Mutating a minibinder against an HTH-type transcriptional regulator

The target is a helix-turn-helix (HTH) transcriptional regulator from Bacillota. The site is a mostly helical surface of aromatic, aliphatic and polar side chains, together with a loop near the C-terminus.

Target sequence: MNQKEKLENARARFIDSMAQNMNLYGITPSVGRLYGLLYFNQQPMTLDSMKDELGMSKTSMSTSVRQLQELKMVEKVWKKGTRKDLYQSLDDWYETFSDLFSVKWRAGISLNMTTIERNLKELEEIIEDSETSLEIKEAAKMDKEKLMYALEYYDWLTRLVDSIESKEIFDFIPKQVDKS

The binder has 66 residues and three helices.

Starting sequence: SKRGISDEELMKLMELFMKIANYMFDNGDLFAAARKSEEGKRKLKKFFDMMDEMLEFLMKMIKRNQ

The two are predicted to dock like this:
Amino acid sequence: MNQKEKLENARARFIDSMAQNMNLYGITPSVGRLYGLLYFNQQPMTLDSMKDELGMSKTSMSTSVRQLQELKMVEKVWKKGTRKDLYQSLDDWYETFSDLFSVKWRAGISLNMTTIERNLKELEEIIEDSETSLEIKEAAKMDKEKLMYALEYYDWLTRLVDSIESKEIFDFIPKQVDKS
Amino acid sequence: SKRGISDEELMKLMELFMKIANYMFDNGDLFAAARKSEEGKRKLKKFFDMMDEMLEFLMKMIKRNQ
């Protein structure tokens, strides 16, 4: 195997791994491969060039590029002397992926905290009801303590997400330097 | 000198984070479910197992850079 083939194989393995990771974010493997193509290309590409490289329809390619633009993974660029739109990858993975999972993490945290708060309200009503037995009130108080701990846990998770979104986490886990 | 997070490590961390996020979203009210049933308790335990894996990975990287 010559060195060019080794390079192409390494890129293909990385693109496949990235496409599978992006699929966790709801991005189809074909859209992930489009991003990988742009990521390794040295020059911005037209839709026709991307279509030809990936063997996709022009409509499917246009839709895929639009999805990547909305995710801030691809940008349209202008080049003097051409009338066709050109596209290139945005190379800051720390920014791109931190934004994507911050949104998803906050949604998951919020859903759980809202449910816990509703349950706490119900437990407080049980504890305060004069006709409820002492045994049931004691069980409700125990559940309340567990749910208050869960709220503190989710509050801590929120601060973890904040540190990723603000990039403060990189003060503790530095980015790889001098690698572009 | 000390090395920052590699591309492979970053992808693994992001994989762990997104799997946890998807699990929270798909399973809804984990703590409330655990109060109601044994199945809910198993779901909550799986969530904590995933969190432990992610936090161990984070702490390994933090300690490496101290």

All structures and outcomes here are predicted by a model, and none has been measured in the laboratory. Each round mutates the parent, meaning the best design so far, and a variant becomes the parent only if it ranks higher. Mutations always refer to the binder.

Round 1. Problem: What does A21Y do in helix 1? Solution: It is predicted to diminish binding. The binder's Ala21 rests against target Lys104 and Trp105 with only a methyl group. The tyrosine variant cannot be placed reliably, so its contacts are unknown, but a large ring probably lacks room where the helices approach so closely. Alanine stays.

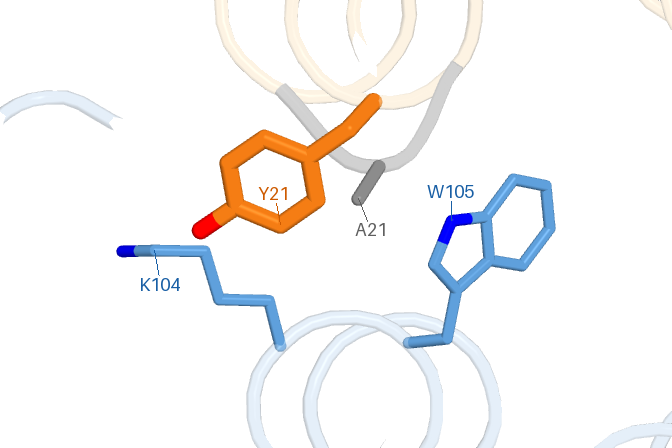
A21Y beside target Lys104 and Trp105, with the old side chain in gray, the new one in orange and the target's residues in blue. Each close-up shows one of several predicted models, with close polar atoms joined by dashes; the description keeps to bonds found in a majority of the models.

Round 2. Problem: How does M24E in helix 1 fare together with A32M in helix 2? Solution: The calculation disfavors the pair. Binder Met24 lies on target Trp105, Gly108 and Ile109, while binder Ala32 only grazes target Thr115 and Asn119. No dependable structure emerges for the variant. Burying glutamate's charge on a nonpolar patch is a plausible cost, but the two effects cannot be separated. Neither mutation is kept.

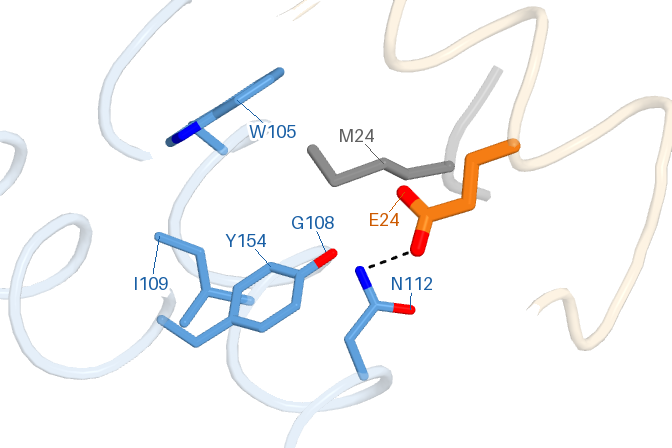
M24E with target Trp105, Gly108, Ile109, Asn112 and Tyr154.

Round 3. Problem: Does I62M, near the end of helix 3, make a difference? Solution: The modelled interaction gets weaker. Binder Ile62 meets Ile173 in the target's loop, and where methionine would lie is uncertain. Both are hydrophobic, so the loss may come from trading a compact, branched side chain for a flexible one. The parent keeps isoleucine.

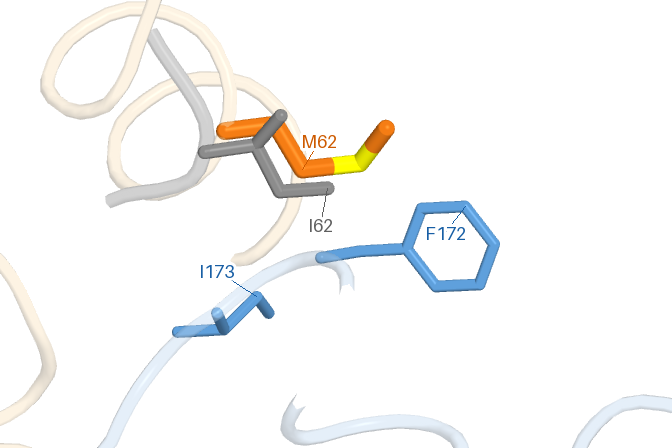
I62M beside target Phe172 and Ile173.

Round 4. Problem: What follows from I5H in the binder's N-terminal loop? Solution: This variant is predicted to bind worse and is set aside. Binder Ile5 leans on target Ile173 and makes a backbone-to-backbone hydrogen bond with target Pro174. The model gives no trustworthy arrangement with histidine. Its more polar ring may be a poorer partner for the target's isoleucine, leaving the loop less well anchored.

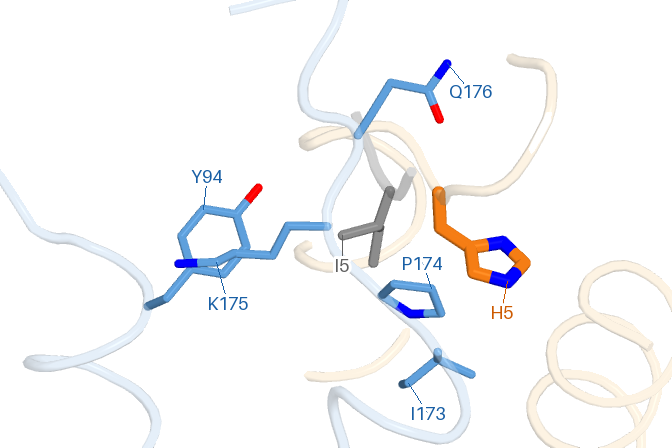
I5H with target Tyr94, Ile173, Pro174, Lys175 and Gln176.

Round 5. Problem: How does M11Q in helix 1 compare with the parent? Solution: It is disfavored by the calculation. Binder Met11 touches target Met18 and shares a backbone hydrogen bond with target Asn21. The variant's contacts are unresolved. Glutamine has a similar length but ends in a polar amide, which suggests that nonpolar character matters here as well as reach. Methionine remains.

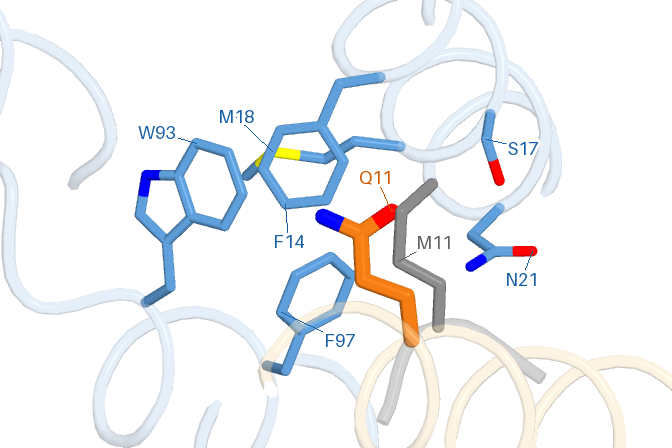
M11Q among target Phe14, Ser17, Met18, Asn21, Trp93 and Phe97.

Round 6. Problem: What happens when F31Y adds a hydroxyl in helix 2? Solution: Predicted binding diminishes, and the parent stands. Binder Phe31 sits among target Ile116, Ala150 and Tyr154. The tyrosine complex is too uncertain to inspect, but a hydroxyl in this hydrophobic setting could crowd its neighbours or lose water without gaining a hydrogen bond.

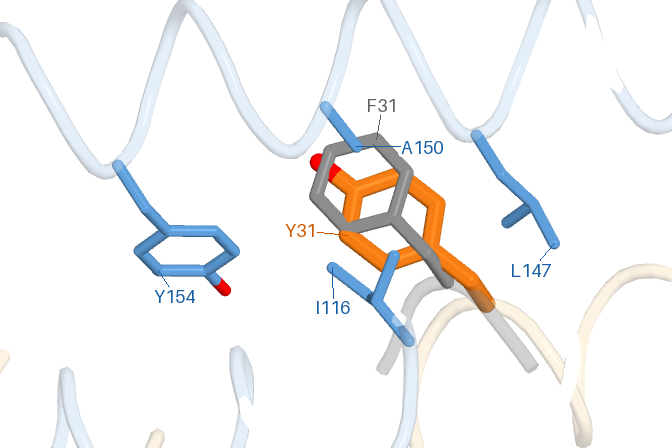
F31Y with target Ile116, Leu147, Ala150 and Tyr154.

Round 7. Problem: And what of F31L at the same position? Solution: The modelled interaction weakens, so phenylalanine is retained. Leucine is hydrophobic but lacks the broad ring that meets target Ile116, Ala150 and Tyr154. It may fill that space less completely, although there is no reliable structure to confirm this.

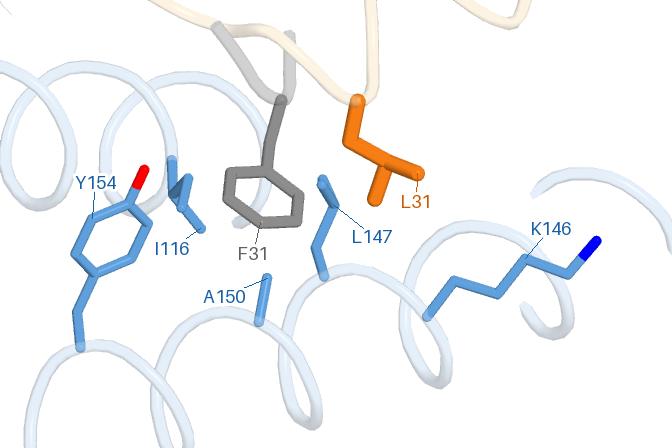
F31L with target Ile116, Lys146, Leu147, Ala150 and Tyr154.

Round 8. Problem: How does helix 1 respond to A21L? Solution: The design is predicted to bind worse and is dropped. The model cannot settle how leucine would replace alanine against target Lys104 and Trp105. Since aromatic and aliphatic replacements both lose, bulk is the likely common cause.

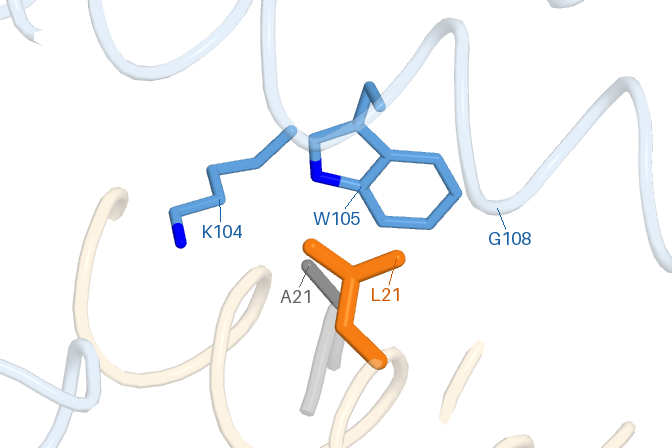
A21L beside target Lys104, Trp105 and Gly108.

Round 9. Problem: What is the effect of M18Q in the middle of helix 1? Solution: The calculation disfavors it. Binder Met18 reaches among target Leu24, Tyr25, Phe101 and Lys104, whose rings and carbon chains suit a flexible nonpolar partner. Glutamine's placement is unclear, but its amide would presumably be costly to bury there. The parent is unchanged.

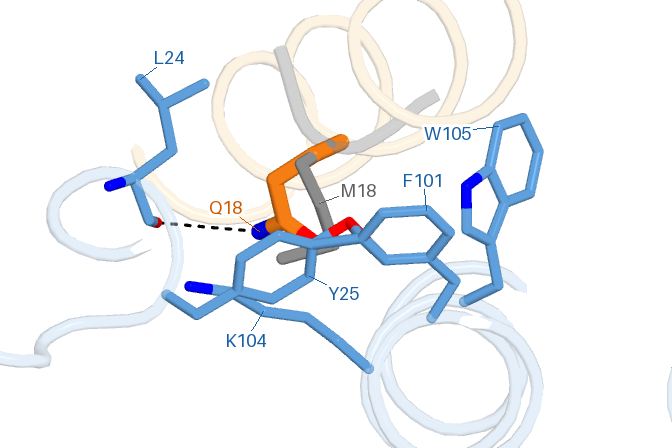
M18Q among target Leu24, Tyr25, Phe101, Lys104 and Trp105.

Round 10. Problem: Where does I20Q, also in helix 1, leave the design? Solution: It is predicted to diminish binding, and isoleucine stays. Binder Ile20 lies against target Trp105. With no credible model of the new complex, we can only infer that a long, flexible, polar side chain covers the indole ring less well than a compact, branched one.

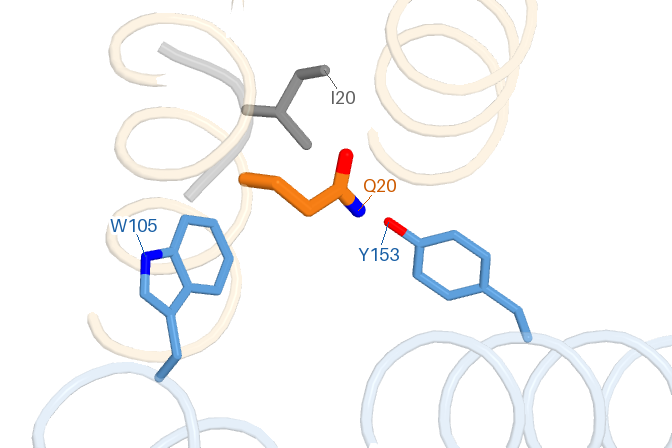
I20Q near target Trp105 and Tyr153.

Round 11. Problem: What does F47L change in helix 3? Solution: The modelled interaction gets weaker. Binder Phe47 contacts target Tyr153, pairing two aromatic side chains. Leucine's contacts cannot be read with confidence, though its shorter reach and lack of a ring may weaken that pairing. The mutation is discarded.

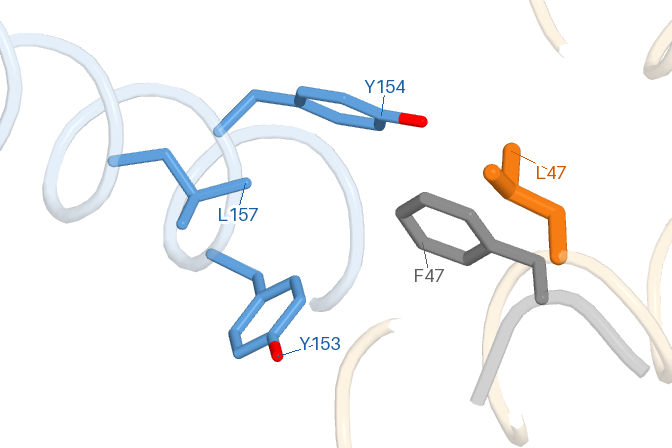
F47L with target Tyr153, Tyr154 and Leu157.

Round 12. Problem: How does M14F in helix 1 fare? Solution: It is predicted to boost binding greatly and gives the new parent. Binder Met14 touches target Phe97 and Phe101. Phenylalanine keeps both and adds target Trp93, Tyr94, Ser98 and Ile164, so its rigid ring appears to fill an aromatic pocket that methionine only partly occupies. Elsewhere, binder Ile5 gains contact with target Lys175, binder Leu10 meets target Phe170, and binder Asp29 gains a backbone hydrogen bond with target Asn112.

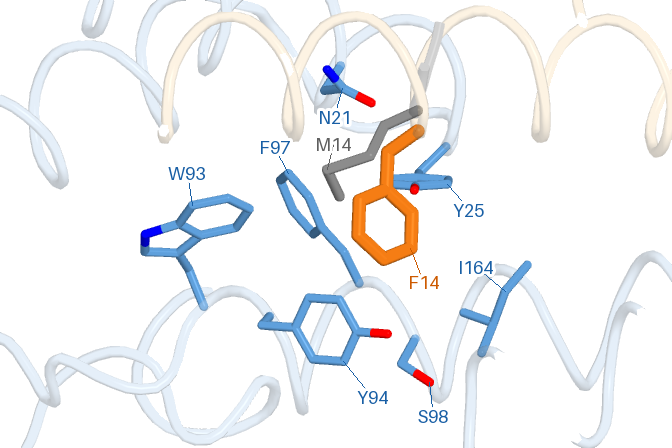
M14F among target residues including Trp93, Tyr94, Phe97, Ser98 and Ile164.

Round 13. Problem: What happens when F14W enlarges that ring? Solution: The variant is predicted to bind worse than the new parent. Tryptophan still meets target Tyr94, Phe97 and Ile164 but loses Trp93, Ser98 and Phe101. Binder Ile5 also loses target Ile173, while binder Ile62 picks up target Phe172. The pocket seems to match a single ring better than a fused pair, and phenylalanine carries forward.

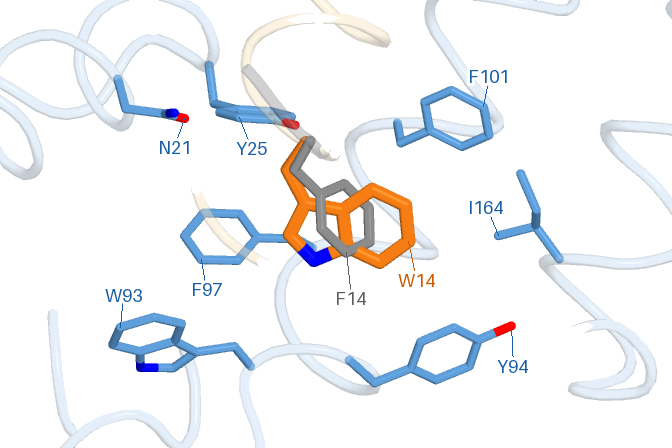
F14W among target residues including Trp93, Tyr94, Phe97, Phe101 and Ile164.

Round 14. Problem: What do L10F and E15S do together in helix 1? Solution: The calculation strongly disfavors them, and neither is kept. Binder Leu10 contacts target Trp93, Tyr94 and Phe170, and phenylalanine adds Phe97. Binder Glu15 rests on target Leu24 and has a backbone hydrogen bond with Asn21, whereas serine only brushes these and target Tyr25. Binder Ile5 trades its contact with target Lys175 for a backbone hydrogen bond with Tyr94, binder Met11 loses its bond with target Asn21, and binder Phe14 loses target Trp93. The added ring may crowd the pocket, serine may be too short, or both may contribute.

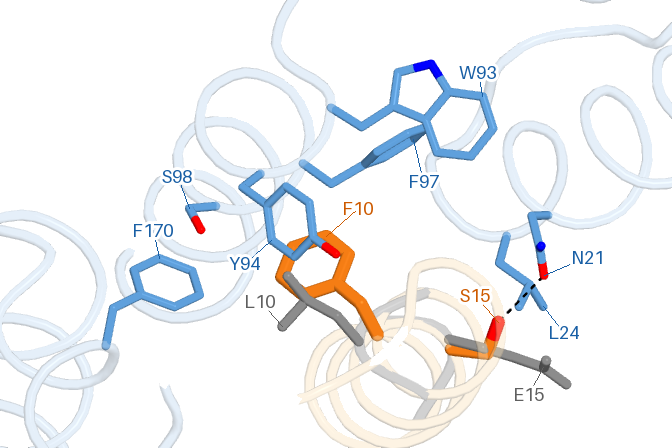
L10F and E15S with target Asn21, Leu24, Trp93, Tyr94, Phe97, Ser98 and Phe170.

Round 15. Problem: Does A32V in helix 2 make a difference? Solution: The modelled interaction gets stronger, and this variant becomes the parent. Alanine contacts only target Thr115, while valine also reaches Ile116, Asn119 and Leu147. Its extra methyl groups probably fill spare room between the target's helices. The gain comes even though binder Glu15 loses target Leu24, binder Asp29 loses target Thr115, and binder Arg35 gives up a hydrogen bond to target Asn119 and comes near the like charge of target Lys146.

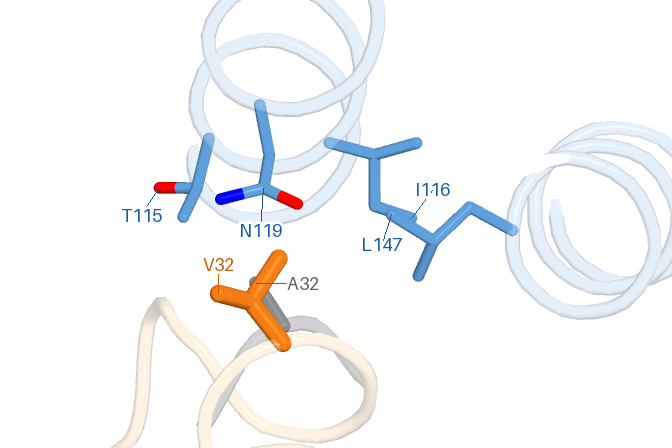
A32V with target Thr115, Ile116, Asn119 and Leu147.

Round 16. Problem: What follows from F31P, early in helix 2? Solution: The design is predicted to bind far worse. In this parent, binder Phe31 meets target Ala150, Tyr153 and Tyr154, and proline exchanges Tyr153 for target Ile116. New backbone hydrogen bonds with target Trp105 and Asn112 do not make up the difference. Proline offers less surface and may distort the local backbone. With tyrosine and leucine also disfavored, a plain phenyl ring seems the best fit, and it stays.

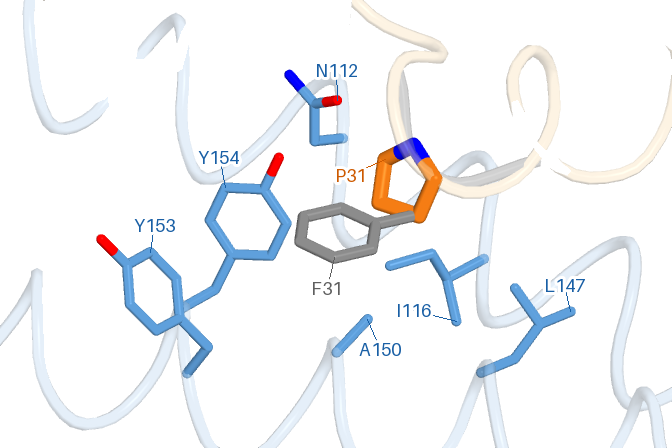
F31P with target Asn112, Ile116, Leu147, Ala150, Tyr153 and Tyr154.

Round 17. Problem: How does I20T in helix 1 compare with the parent? Solution: Predicted binding is essentially unchanged, so isoleucine is retained. Threonine keeps the contact with target Trp105, perhaps because it branches near the backbone as isoleucine does and glutamine does not. Other contacts shift both ways: binder Glu15 and Met24 gain target Leu24 and Tyr154 respectively, for example, while binder Phe14 loses target Phe101 and Ile164.

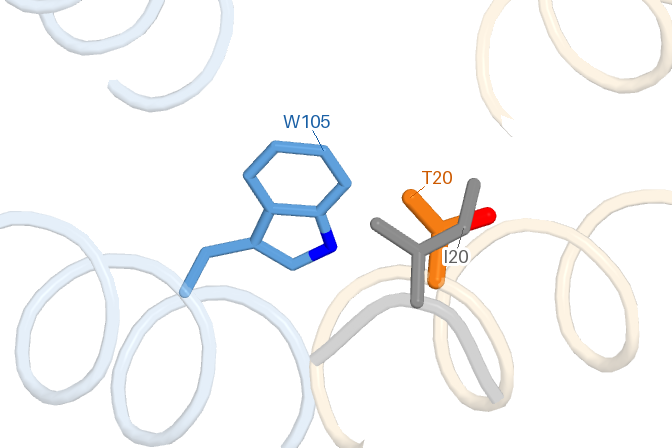
I20T beside target Trp105.

Round 18. Problem: What comes of A21G in helix 1 combined with R35L in helix 2? Solution: The pair is favored by the calculation, and both mutations are kept. Binder Ala21 contacts target Phe101, Lys104 and Trp105, whereas glycine scarcely reaches the latter two. Binder Arg35 forms a salt bridge with target Asp143 but lies near the positive Lys146. Leucine gives up both charge interactions, still touches both residues and adds target Leu147. Binder Phe17 also gains a backbone hydrogen bond with target Trp105. Less repulsion, more hydrophobic contact or a closer approach of helix 1 could explain the gain, but neither mutation is tested alone.

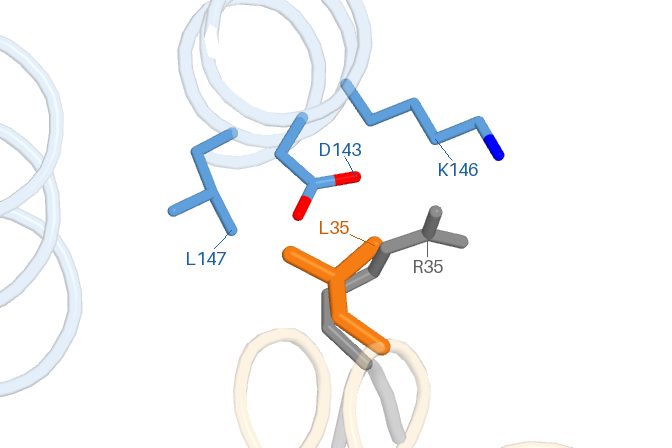
R35L with target Asp143, Lys146 and Leu147.

The best design overall carries M14F, A21G, A32V and R35L, and it is predicted to bind far better than the start.

Final sequence: SKRGISDEELMKLFELFMKIGNYMFDNGDLFVAALKSEEGKRKLKKFFDMMDEMLEFLMKMIKRNQ

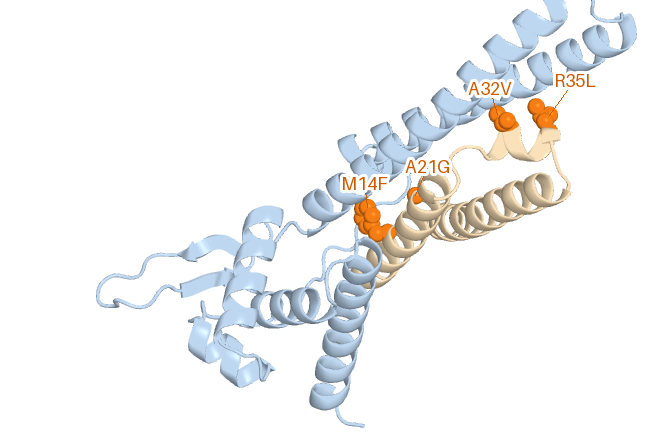
The whole final complex, with the target in pale blue, the binder in pale orange and the side chains that differ from the start as orange spheres.

What, then, does this target want from a binder? The predictions favor a hydrophobic face with each side chain sized to its space. On helix 1, that means phenylalanine at position 14, in the pocket around target Phe97 and Phe101, with methionine preferred to glutamine at binder positions 11 and 18. Position 20 accepts a branched isoleucine or threonine, and position 21 is best kept small. Binder Leu10, Glu15 and Met24 are reasonable to retain, though their replacements are tested only in pairs.

On helix 2, the predictions favor phenylalanine at 31 and valine at 32, with leucine at 35 supported only alongside glycine at 21. Binder Phe47 supplies an aromatic partner for target Tyr153, and binder Ile5 and Ile62 hold the target's loop at Ile173. The calculations argue against polar groups on most of these nonpolar patches, bulk at 21, tryptophan at 14 and especially proline at 31 or the combination of L10F and E15S.